Mutating a minibinder against a bacterial replication protein

The starting design is a 66-residue minibinder that lays its central strand between two strands of a bacterial replication protein. Its first helix rests against a helical patch on the target, and a later helix sits by the target's N-terminal strand.

Target: MTPTSSRIQRVRQAGSEHQVVTVQSPKQASARYCKRPCPDCPWRVDAVGKWPAEAFRASAETAYDMATHTFACHSAGATNPRLCAGFLLRGADHNLSVRLERMHGRVGSDVEDGGQILYPSYVAMAVANGVPSNDPALQACRESYFEAQQVDSGEQ

Starting binder: QRERERGRGRLSEEERRLLRELEASDTTDYEFFPSRSNYPLDYSGISEEDLELLRRTDPRFSKLFQ

The structures here are modeled, so read every effect on binding as a prediction rather than a measurement.

The first design, D50M/L54M, has weaker predicted binding than the start. Binder D50 forms a salt bridge with target R7 and hydrogen bonds to the backbone of I8, while binder L54 rests on target V11. Methionine cannot replace those polar bonds, but the mutant has no reliable pose and either change could be responsible.

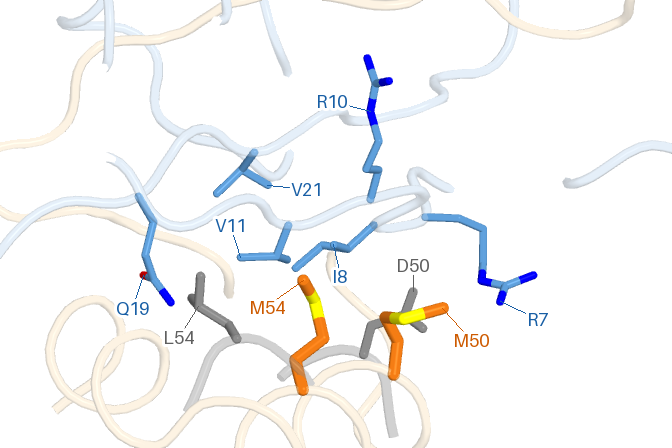
D50M/L54M is laid onto the earlier pose near target R7, I8 and V11, with old side chains gray, new ones orange and target residues blue. Throughout, dashed lines are the polar contacts of just the one model drawn; only those that persist from model to model count as bonds in the text.

R4F leaves predicted binding about the same. This binder loop position trades a salt bridge with target D152 for a glancing contact with Y145, suggesting the bridge contributes little. The start remains the current lead.

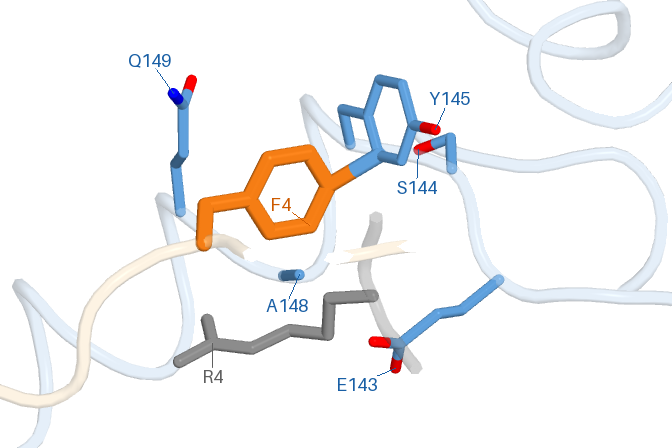
R4F is shown near target Y145, with the old binder laid onto the new pose.

With F33P, predicted binding is far weaker. Binder F33 reaches from the strand into a largely hydrophobic pocket lined by target V20, W51, A55, F56 and F71. Proline removes both the aromatic ring and the backbone NH, a plausible explanation, though the mutant cannot be placed with confidence.

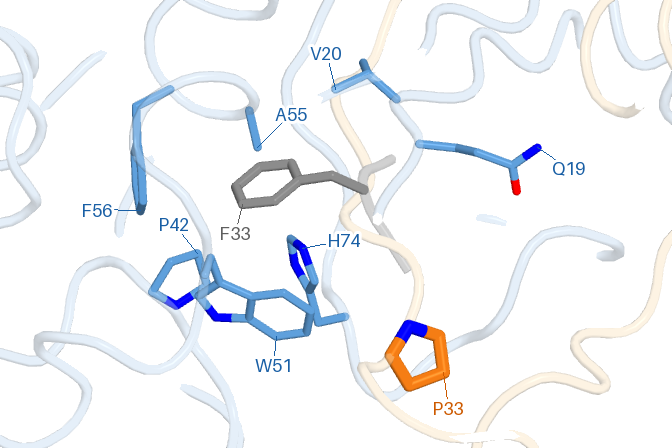
F33P is laid onto the earlier pose beside target V20, W51 and F56.

T28R/P34A gives stronger predicted binding and becomes the current lead. Binder R28 keeps the backbone pairing with target S25 and adds a salt bridge to E101, despite the target's nearby K27 and R106. Binder P34 leaned on target V21, whereas alanine has a free NH and pairs with the backbone of target Q19. Either mutation, or both, may supply the gain.

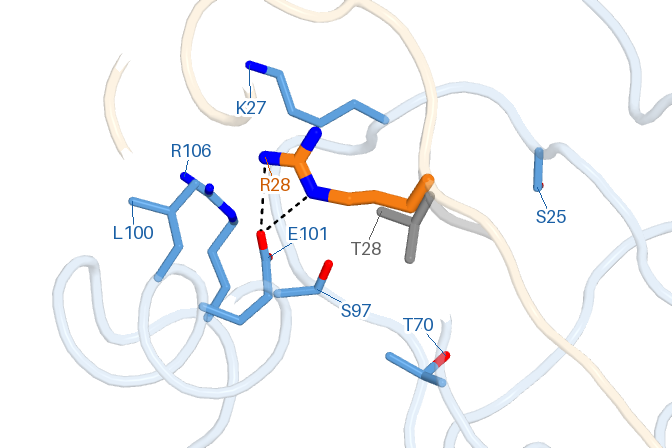
T28R is shown with target S25, K27, E101 and R106.

F33R makes predicted binding far weaker than in the current lead. No dependable pose emerges, but a charged side chain presumably suits the phenylalanine's hydrophobic pocket poorly. Since arginine retains a backbone NH, the two substitutions here together point to the side chain as important.

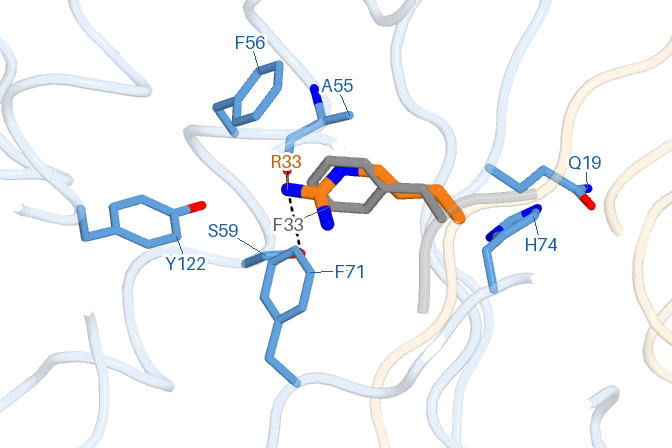
F33R is shown among target A55, F56 and F71.

Predicted binding is stronger with D29T/L41K, and both mutations carry forward. Binder T29 touches target H69 and bonds to T70 just as the aspartate did, and binder position 41 goes from grazing target S75 to grazing G77. Those contacts do not explain the gain, although elsewhere binder Y43 picks up target Q19 and V21.

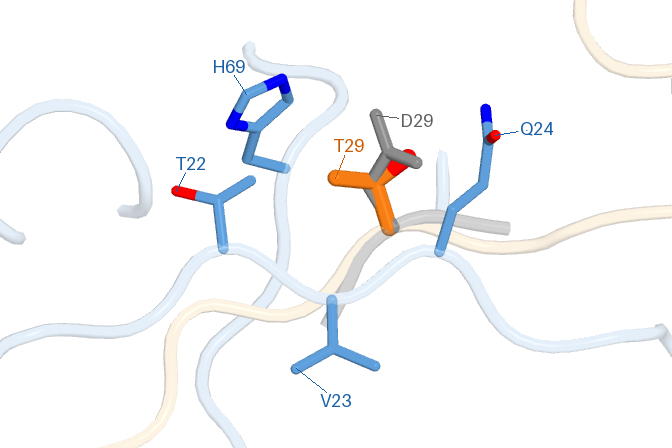
D29T is shown beside target T22, Q24 and H69.

For E23M/D50L, predicted binding is far weaker. Binder position 23 loses its hydrogen bond to target H104. Binder L50 still touches target I8 but gives up the bond to its backbone and the salt bridge with R7. Hydrophobic contact seems a poor substitute for these polar interactions, though the two effects cannot be separated.

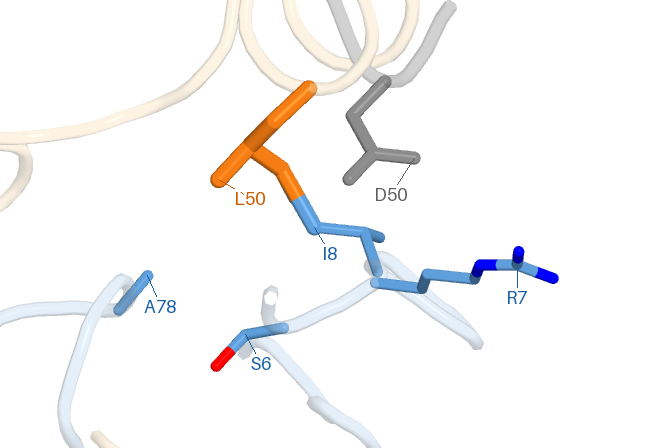
D50L is shown next to target R7 and I8.

E31R/T57L weakens predicted binding. Binder E31 bridges to target R10 and R12, while arginine pairs with target E61 instead and brings a positive charge near R12. Binder position 57 loses its light touch on target V11 and Q13, and binder D50 loses contacts too. The charge reversal is therefore only one possible cause.

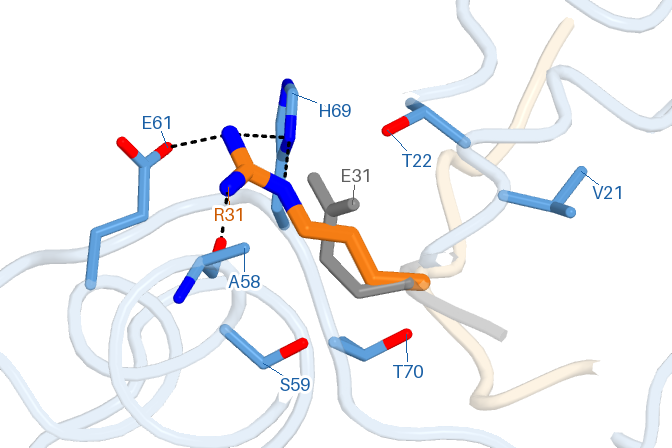
E31R is shown with target T22, E61 and H69.

The E23N/D42V design also has weaker predicted binding. Binder N23 still hydrogen bonds to target H104, and binder V42 keeps the backbone pairing with target A78. The local contacts offer no clear reason, though binder R36 loses a backbone bond to target E17.

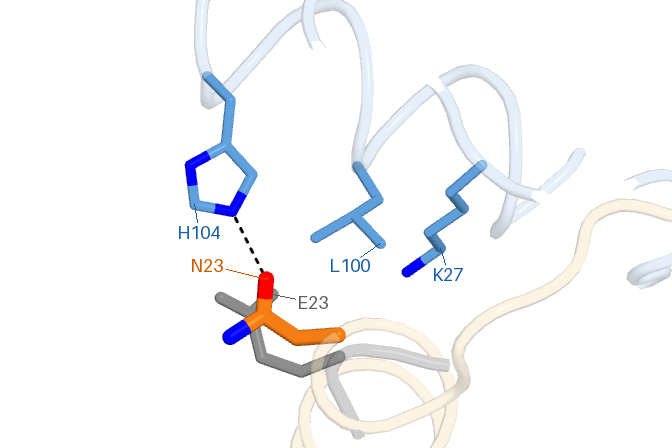
E23N is shown near target K27, L100 and H104.

D42Y makes no appreciable difference to predicted binding, so the current lead stays. The tyrosine retains the backbone bond to target A78 and adds contact with H74, but small gains and losses elsewhere may leave the balance even.

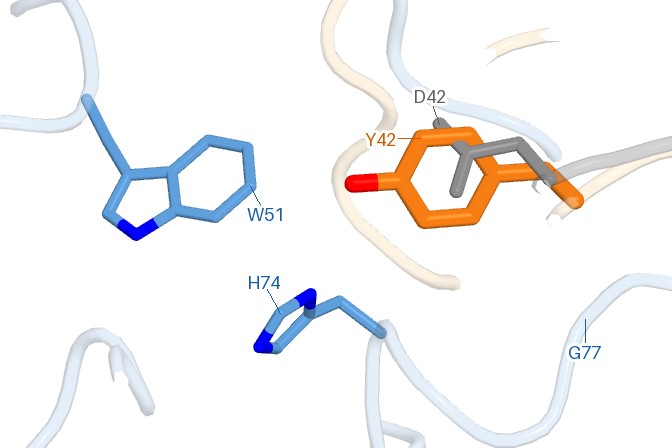
D42Y is shown beside target W51, H74 and G77.

With E23A/T57R, predicted binding comes out weaker. Alanine cannot make binder E23's hydrogen bond to target H104, and arginine finds no lasting partner where binder T57 brushed target V11 and Q13. Every replacement of E23 has come with a second mutation, so its own importance remains uncertain.

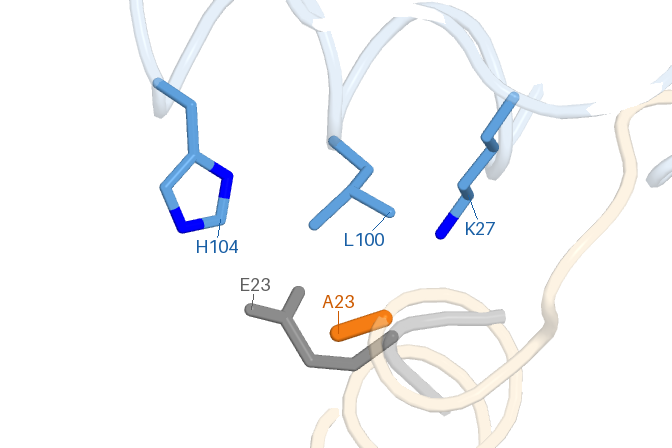
E23A is shown facing target K27, L100 and H104.

E49W lowers predicted binding strength. In the current lead, binder E49 forms a salt bridge from the third helix to target R7, which tryptophan only skims. As a single mutation, this is cleaner evidence that R7 favors an acidic partner.

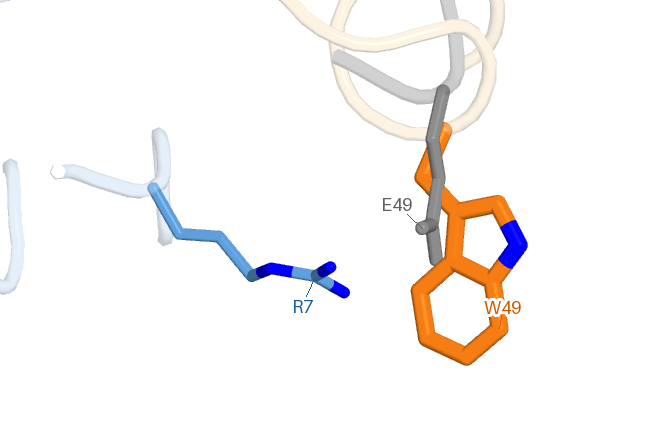
E49W is shown with target R7.

A34P, a return to the starting residue, gives weaker predicted binding. The proline lies against target Q19 and V21 but cannot donate the backbone hydrogen bond to Q19, and binder R36 also loses its pairing with target E17. This isolates a benefit of alanine over proline, probably from extending the strand pairing.

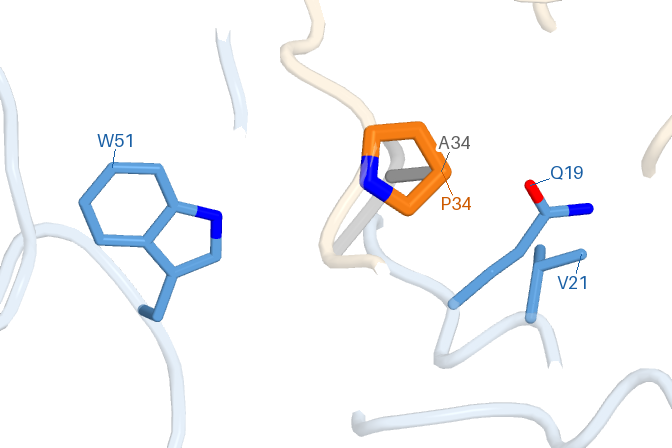
A34P is shown alongside target Q19 and V21.

Predicted binding is essentially unchanged by E31T, which is not kept. Threonine preserves the hydrogen bond to target T22 and the backbone pairing with T70 and A72, but drops the salt bridges to R10 and R12. Perhaps those bridges add little, or relief from repulsion by target E61 offsets their loss.

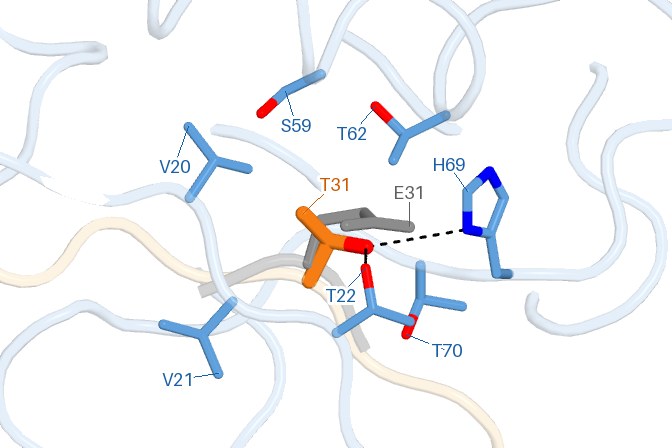
E31T is shown among target T22, H69 and T70.

T57G results in weaker predicted binding. Binder T57 makes only faint contact with target V11 and Q13, and glycine makes none that persists. Neighboring binder D58 and R60 also lose contacts, so glycine's flexibility may be loosening the end of the third helix.

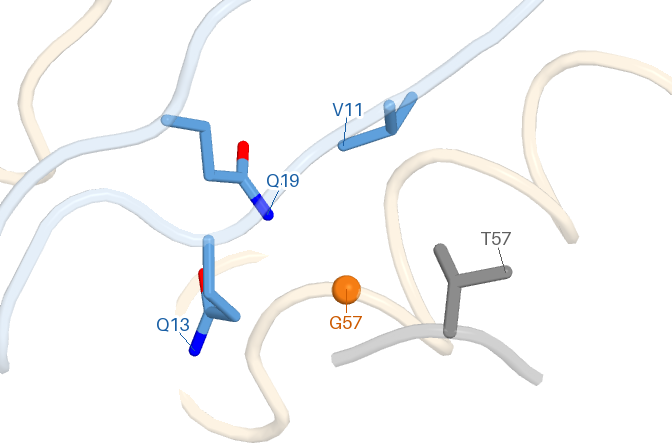
T57G is shown near target V11, Q13 and Q19.

D42L strengthens predicted binding, making this design the current lead. Leucine keeps the backbone bond to target A78 and settles against S75 and G77 in the same loop. Tyrosine brought no gain here, and valine appeared only in a pair with weaker predicted binding, so the benefit may depend on shape as well as hydrophobicity.

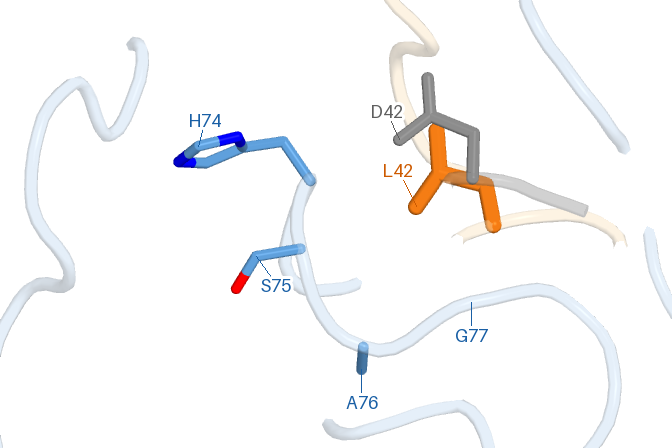
D42L is shown against target H74, S75 and G77.

With L19F, predicted binding holds about level and the current lead stands. Binder L19 already covers target L96 and L100, and phenylalanine also reaches R99 and M103. Meanwhile binder E31 loses some contacts, and the wider coverage brings no net benefit.

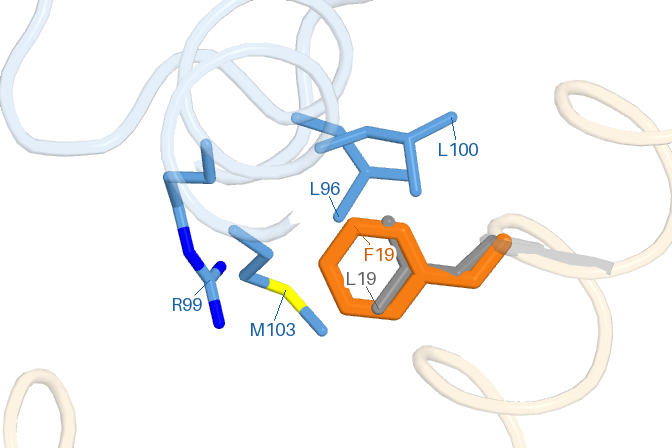
L19F is shown with target L96, R99, L100 and M103.

D50S/D58N has weaker predicted binding. Binder S50 only grazes target I8, losing the aspartate's bond to that backbone and its salt bridge with R7. Binder position 58 shifts from target Q13 to V11. This fits a role for D50, although it is never mutated alone.

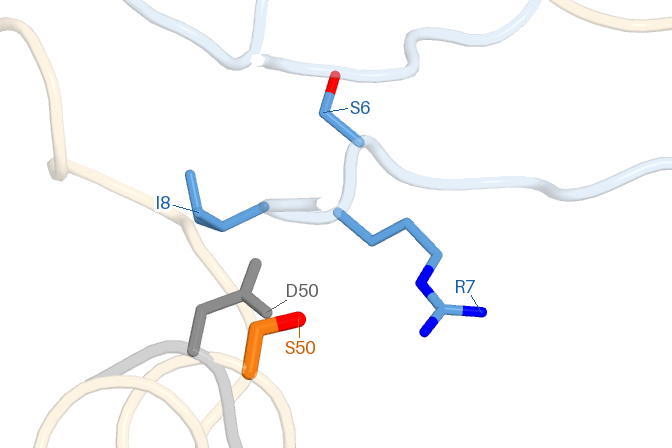
D50S is shown beside target S6, R7 and I8.

The best design overall carries T28R/D29T/P34A/L41K/D42L. Its predicted binding is far stronger than the start's, and its interface is modeled with confidence.

Final binder: QRERERGRGRLSEEERRLLRELEASDTRTYEFFASRSNYPKLYSGISEEDLELLRRTDPRFSKLFQ

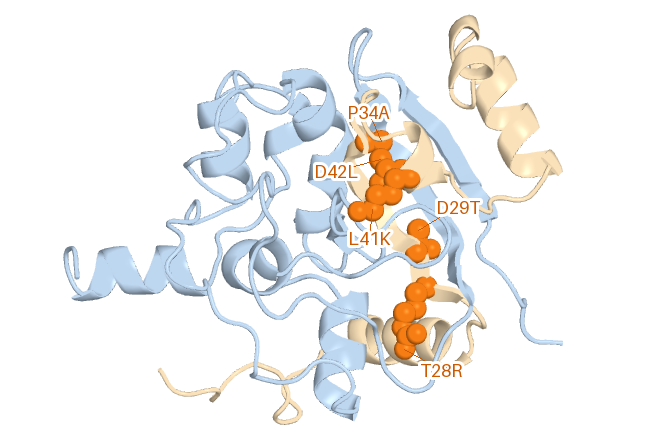
The final complex is shown with the target pale blue, the binder pale orange and side chains that differ from the start as orange spheres.

For this target, the predictions favor a binder strand that pairs with the target backbone from Q19 to S25 and at T70 and A72. On that strand they favor phenylalanine at 33 for the hydrophobic pocket and a residue with a free backbone NH, such as alanine, at 34. Binder R28, facing target E101, belongs to the favored combination along with T29 and K41, but none of these is tested alone. Binder position 31 accepts glutamate or threonine.

Away from the strand, the predictions favor leucine at binder position 42 against the target's S75 to A78 loop, and acidic side chains at binder 49 and probably 50 beside target R7. In the binder's first helix, leucine or phenylalanine serves at 19, and glutamate is the safest choice at 23. They argue against proline at 33 or 34, arginine in the pocket at 33, glycine at 57, and trading the acids near target R7 for uncharged side chains.